The target is a PepSY-like domain-containing protein from Flavobacterium.

Target sequence: MKLHKILTLLFVASSFLANAQQKQKIKKLPPEATTFLEANFKGVEIQEIHKEAEGTTFKYEVKLANGTEVEFNNRGRWKEIESRTLSLPTTMLQPSVGQYISKNYPNAKVTEIKKGVRFNFVKINDAIKLQFDSEGNFYRIYEEN

Starting binder sequence: GLTPEERAAFRALARLLDRIASSLSRFVRANKGNPDPGVQEAIRRGHRVVDVIEKILQEMEDL

The two are predicted to dock like this:
Amino acid sequence: MKLHKILTLLFVASSFLANAQQKQKIKKLPPEATTFLEANFKGVEIQEIHKEAEGTTFKYEVKLANGTEVEFNNRGRWKEIESRTLSLPTTMLQPSVGQYISKNYPNAKVTEIKKGVRFNFVKINDAIKLQFDSEGNFYRIYEEN
Amino acid sequence: GLTPEERAAFRALARLLDRIASSLSRFVRANKGNPDPGVQEAIRRGHRVVDVIEKILQEMEDL
Repeated sequence: MKLHKILTLLFVASSFLANAQQKQKIKKLPPEATTFLEANFKGVEIQEIHKEAEGTTFKYEVKLANGTEVEFNNRGRWKEIESRTLSLPTTMLQPSVGQYISKNYPNAKVTEIKKGVRFNFVKINDAIKLQFDSEGNFYRIYEEN
Repeated sequence: GLTPEERAAFRALARLLDRIASSLSRFVRANKGNPDPGVQEAIRRGHRVVDVIEKILQEMEDL
């Protein structure tokens, strides 16, 4: 019984890898994604939208006219934001995140924001990844191994 | 897709992992200022486990 469920879980996990490379250009986003872009990137036009297979589901990848790229899950909830050209706003996170960065890294450029389950991650100067808990409290500098 | 029973099993696992991560995070927070090398090594290992759990929870979120 439990072995069957474990094998099913492993099989499902391996299927995610097989489907990761399908990508298509589209013109539509879910309403939640559109609302997010209007709230956090007001006045910035959408340049391209792609739908990409991801395991047994898919994601949206959006390129904005200012060079910002935003990834949404299949329900239109944001997952990742990047820019090479400007400092990203942190308005989608708890206000304390922006306050911490302004206080401790006053000249830093926010180059990436990632939404996790227990944490949110903010990369500054394309170098240092700051980890904040879901309440917006600084947890630590994240080190990727 | 997953059966309702399989989906419930994934949710139960996610809850367990979340409890473990919370306990480890409390340990790390309570001991952050302790200079003992053994405690600092335990903190580093605790962070690594919390990070692994975060990755697992992210993979499970889309199921």

Binding was never measured, and all structures and outcomes described here are computed predictions.

## Variant 1

The binder mutations Glu5→Tyr, Asp51→Ile and Asp62→Arg were together predicted to be very harmful. Glu5 in helix 1 had formed a salt bridge with target Lys5, and Asp51 in helix 2 another with target Arg140. Losing both may have outweighed any relief of repulsion between Asp62 and target Glu54, but the variant could not be placed reliably.

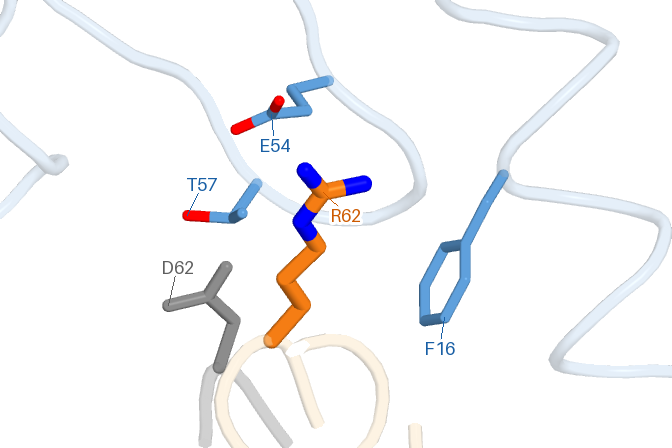
Asp62→Arg laid onto the earlier pose near target Phe16, Glu54 and Thr57, with the old side chain gray, the new one orange and target residues blue. Each close-up shows one of several predicted models, with close polar atoms joined by dashes; a bond that most other predictions lack is treated as absent in the text.

## Variant 2

Predicted affinity fell steeply with Phe10→Arg, Asp18→Val and Val49→Ile. In helix 1, Asp18 had held target Arg118 through a salt bridge and a backbone hydrogen bond, whereas uncharged valine only grazed it. Arg10 lost phenylalanine's packing against target Leu9, and position 49 had no stable target contact either way.

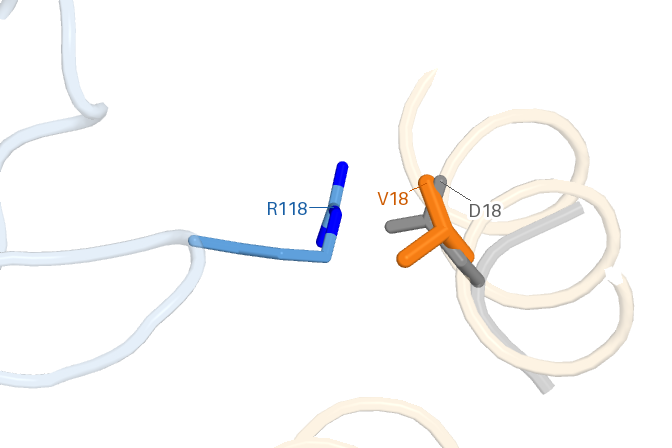
Asp18→Val beside target Arg118.

## Variant 3

With Ser25→Val and Glu59→Val, the modelled interface improved, and both were carried forward. Ser25 in helix 1 had only brushed target Tyr139, while valine packed against it, as binder Val28 and Arg29 now did too. Val59 made no lasting target contact, so nonpolar packing around the tyrosine is the likelier explanation, though neither mutation was tested alone.

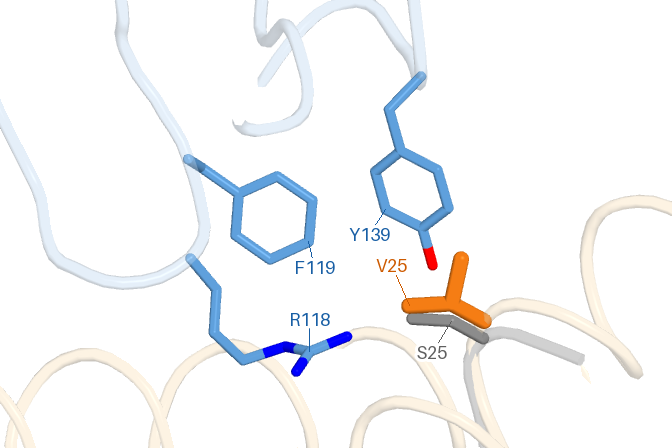
Ser25→Val near target Arg118, Phe119 and Tyr139.

## Variant 4

His47→Tyr and Glu61→Asp, both in helix 2, raised predicted affinity and were kept. Tyr47 lay against target Tyr139 and Arg140 as histidine had, and Asp61 retained the salt bridge to target Lys79. Binder Asp62 now paired with that lysine too, and binder Glu54 shifted its packing from target Val117 to Phe119. The shorter acid or the larger ring may have seated the helix better.

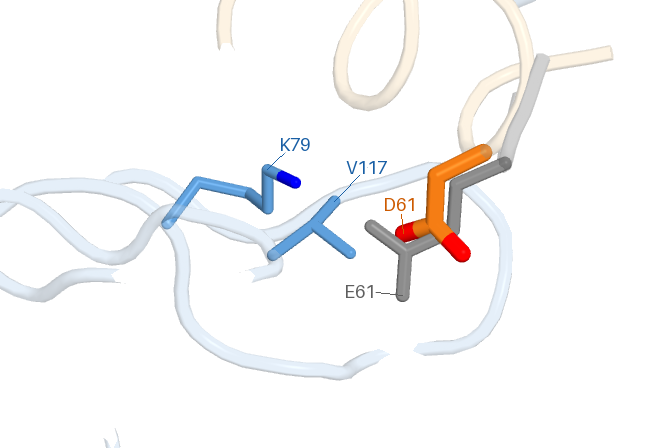
Glu61→Asp with target Lys79 and Val117.

## Variant 5

The modelled interface deteriorated badly under Val50→Tyr, Lys55→Ile and Gln58→Phe. Val50 had rested on target Phe119 and Gln58 on target Gly116, while Lys55 hardly reached the target. Aromatic rings may be too bulky for this face of helix 2, although no dependable pose emerged to show it.

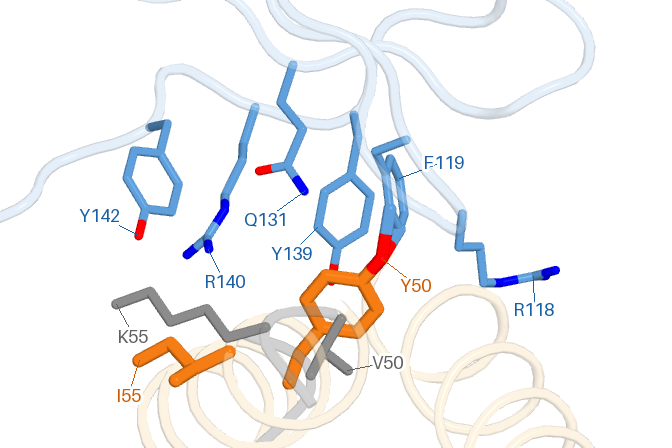
Val50→Tyr and Lys55→Ile near target Phe119, Tyr139, Arg140 and Tyr142.

## Variant 6

Glu6→Gln and Ala21→Ser were predicted to be harmless but no better, and were not kept. Ser21 added a hydrogen bond to target Arg118 while binder Ser22 lost its own, perhaps an even trade. Position 6 had no regular partner on the target.

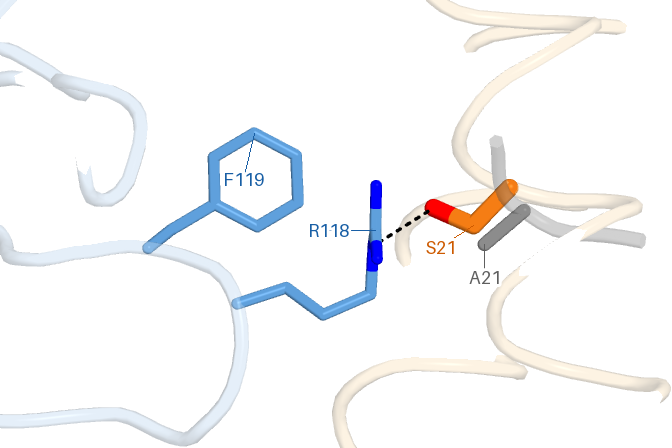
Ala21→Ser beside target Arg118 and Phe119.

## Variant 7

Combining Glu6→Gln and Ala21→Ser with Glu41→Ala left predicted affinity about level, so variant 4 remained the best design so far. The Ser21 hydroxyl again bonded to target Arg118. Neither glutamate nor alanine at position 41 engaged the target, which may explain why that mutation added little.

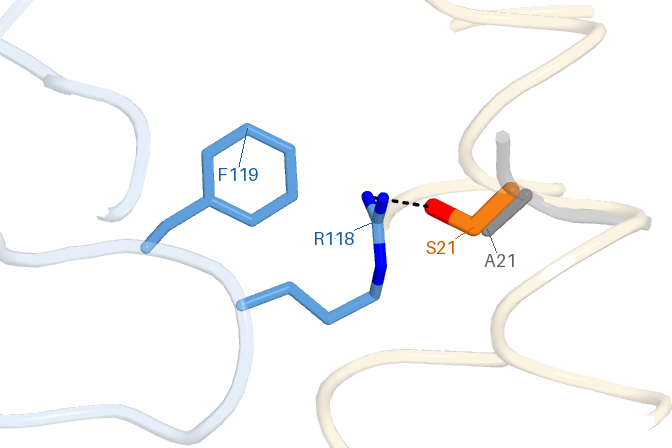
Ala21→Ser in this variant, with target Arg118 and Phe119.

## Variant 8

Ala21→Arg, Ser22→Leu and Lys55→Arg were expected to hurt severely. Ala21 had packed against target Arg118, and Ser22 had hydrogen-bonded to it. The binder's position became uncertain, but a long, positive side chain at 21 would plausibly crowd and repel that arginine, and leucine cannot replace serine's hydrogen bond.

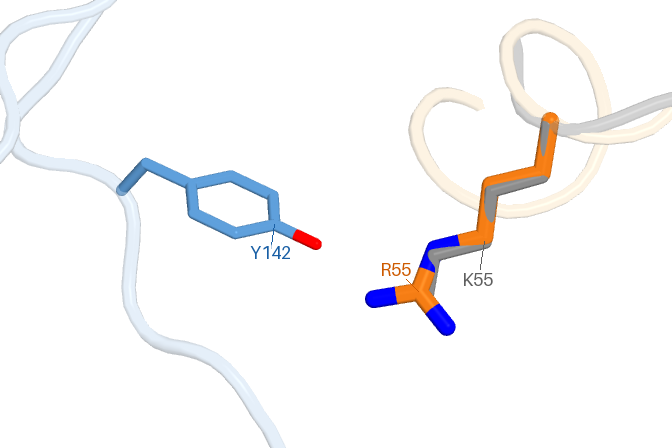
Lys55→Arg laid onto the earlier pose, near target Tyr142.

## Variant 9

Val25→Ala with Tyr47→Trp sent predicted affinity sharply down. Both positions still packed against target Tyr139, so their own contacts do not explain the result. Nearby, binder Arg29 lost its salt bridge to target Asp133, and both it and binder Lys32 lost hydrogen bonds to the target backbone. Resizing the side chains around the tyrosine may have disturbed these polar links.

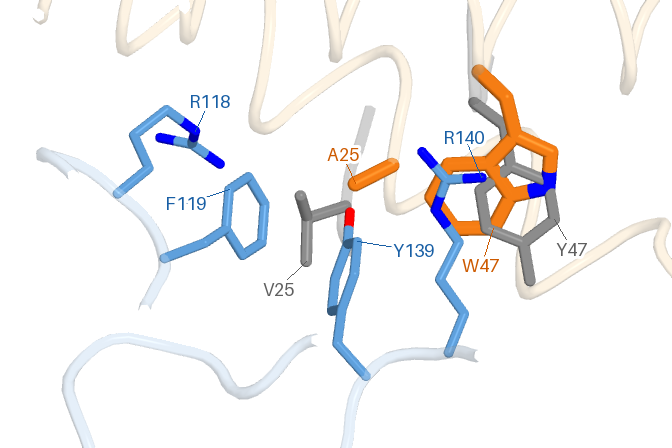
Tyr47→Trp and Val25→Ala with target Arg118, Phe119, Tyr139 and Arg140.

## Variant 10

The pair Asp18→Arg and Gln58→Asp was predicted to be strongly harmful. Reversing the charge at 18 removed the salt bridge and hydrogen bond to target Arg118. Asp58 gained a salt bridge to target Lys79, but binder Asp62 lost its own, so there was probably little compensation.

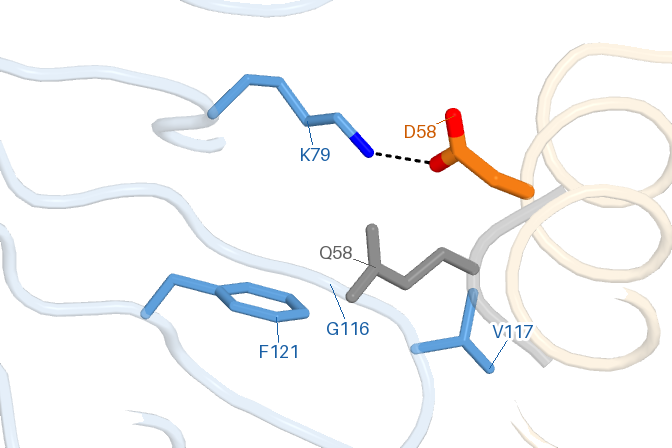
Gln58→Asp among target Lys79, Gly116, Val117 and Phe121.

## Variant 11

After Ala21→Leu and Asp62→Glu, the modelled interface deteriorated greatly. Leucine reached target Phe119 as well as Arg118, yet binder Leu57 came off that arginine. Glu62 lost the salt bridge to target Lys79 while staying near the like charge of target Glu54. Either crowding at 21 or the longer acid could be responsible.

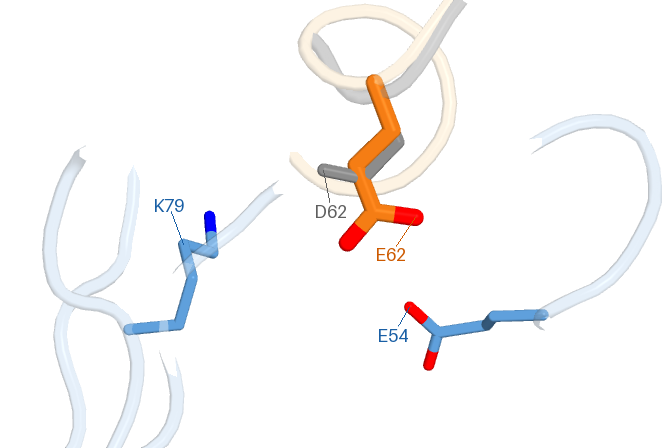
Asp62→Glu near target Glu54 and Lys79.

## Variant 12

Ala21→Ser, Val25→Thr and Glu41→Ala were expected to help, and this became the best design so far. Helix 1 contacts rearranged: Ser21 moved from target Arg118 to Tyr139, which Thr25 now only skimmed. Binder Phe10 settled on target Val117, and binder Leu17 on target Arg118 and Phe119. The mutations at 21 and 41 had made little difference in variant 7, suggesting that threonine, alone or with them, favored this new packing.

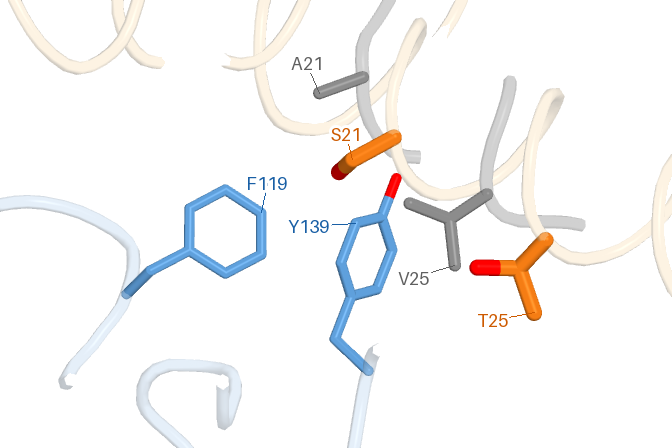
Ala21→Ser and Val25→Thr near target Phe119 and Tyr139, with the old binder laid onto the new pose.

## Variant 13

A large fall in predicted affinity followed Asp51→His, Leu57→Ile and Leu63→Tyr. Asp51 had paired with target Arg140, Leu57 had covered target Val117, and the terminal Leu63 had been peripheral. Removing the acid is a plausible cause, but the new pose was too uncertain to check.

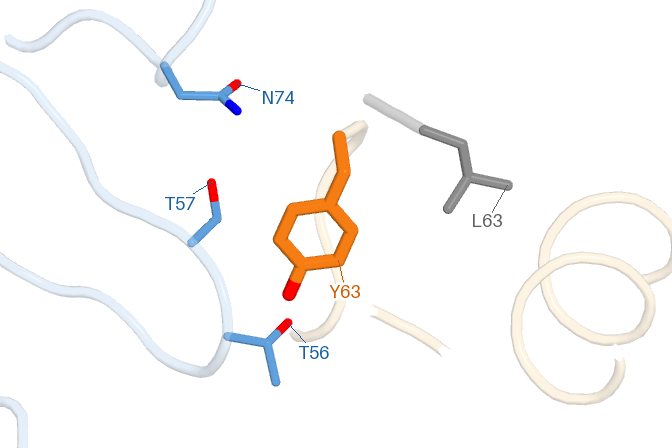
Leu63→Tyr near target Thr56, Thr57 and Asn74.

## Variant 14

Leu17→Glu, Leu24→Ile and Asp62→Thr were predicted to be harmful. Glu17 still lay against target Arg118 and Phe119, though a charge may suit that ring less than leucine did. Thr62 gave up the salt bridge to target Lys79, while position 24 remained in only faint contact with target Tyr139.

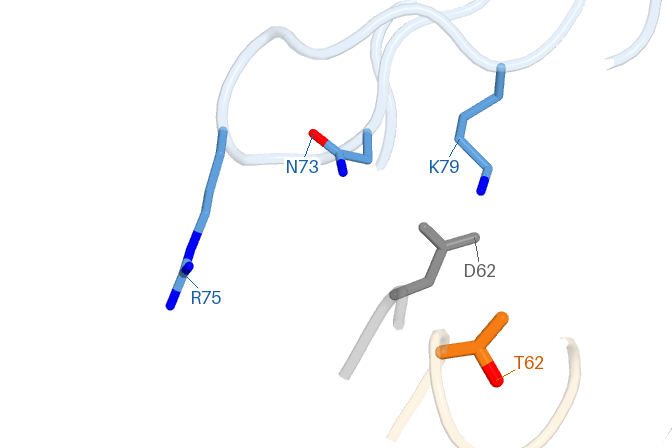
Asp62→Thr with target Asn73, Arg75 and Lys79.

## Variant 15

Predicted affinity dropped heavily with Leu17→Phe and Ser21→Glu. Glu21 formed a salt bridge with target Arg118, but Phe17 lost leucine's hold on target Arg118 and Phe119, and binder Phe10 left target Val117. The new charge pair apparently could not make up for the lost packing.

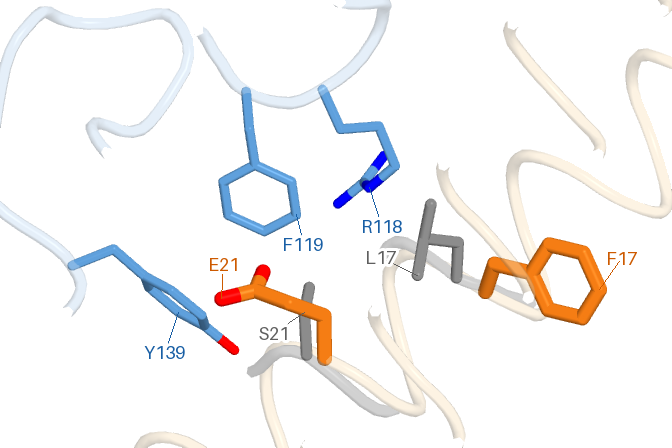
Ser21→Glu and Leu17→Phe near target Arg118, Phe119 and Tyr139, with the old binder laid onto the new pose.

## Variant 16

Together, Phe10→Leu, Arg48→Phe and Asp51→Met were expected to hurt badly. Met51 exchanged the salt bridge to target Arg140 for packing against target Phe121 and Tyr142. The binder shifted, its residues 10 and 17 lost their packing, and Phe48 found no stable partner. The acid at 51 may help hold the binder in register.

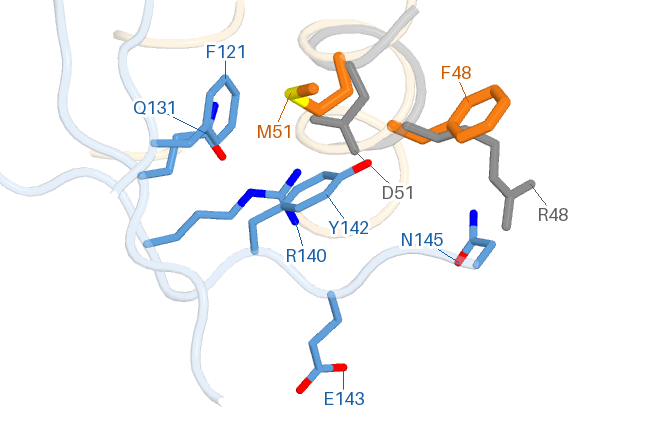
Asp51→Met and Arg48→Phe near target Phe121, Arg140, Tyr142 and Asn145.

## Variant 17

The binder mutations Glu54→Leu and Asp62→Glu made the modelled interface deteriorate severely. Binder Glu54 had hydrogen-bonded to the backbone of target Val117 and Arg118, which a leucine side chain cannot do, and only the packing against target Phe119 survived. Glu62 again failed to pair with target Lys79, so both mutations may have contributed.

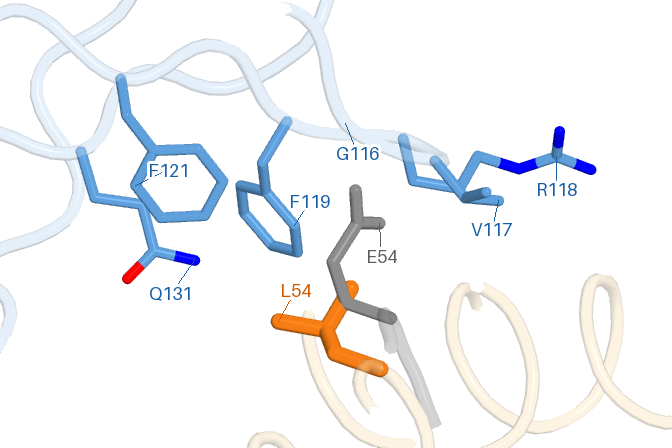
Binder Glu54→Leu beside target Gly116, Val117, Arg118 and Phe119.

## The final design

Variant 12 was the best overall, with a confidently modelled interface predicted to be far better than the starting one. Its net mutations were Ala21→Ser, Ser25→Thr, Glu41→Ala, His47→Tyr, Glu59→Val and Glu61→Asp.

Final binder sequence: GLTPEERAAFRALARLLDRISSSLTRFVRANKGNPDPGVQAAIRRGYRVVDVIEKILQVMDDL

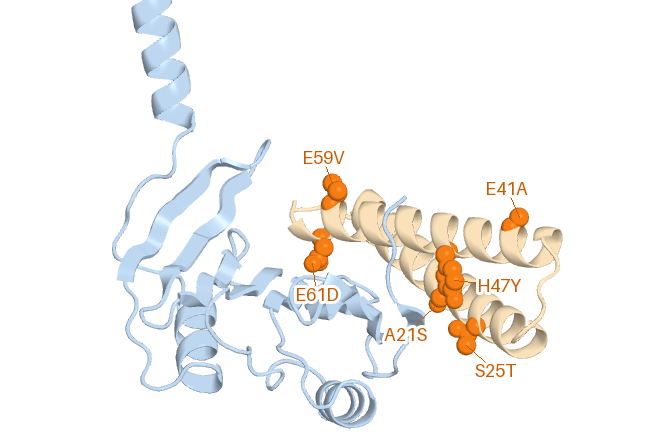
The final complex, with the target pale blue, the binder pale orange and side chains that differ from the start as orange spheres.

## What this target wants

The predictions favored binder acids facing the target's basic residues: Asp18 for Arg118, Asp51 for Arg140, and Asp61 and Asp62 for Lys79. They also favored binder Glu54, whose carboxylate bonded to the target's loop backbone at Val117 and Arg118.

Between these polar anchors, the preferred binder covered target Val117 and Phe119 with its nonpolar Phe10, Leu17, Val50 and Leu57, and rested Gln58 on target Gly116. Around target Tyr139, it offered tyrosine at 47, a small residue at 21 and a branched one at 25, threonine in the best case.

The predictions argued against removing those acids, lengthening Asp62, putting a large residue at 21, or introducing bigger aromatics at 17, 47, 50 and 58. Because mutations always came in groups, each of these preferences is an inference.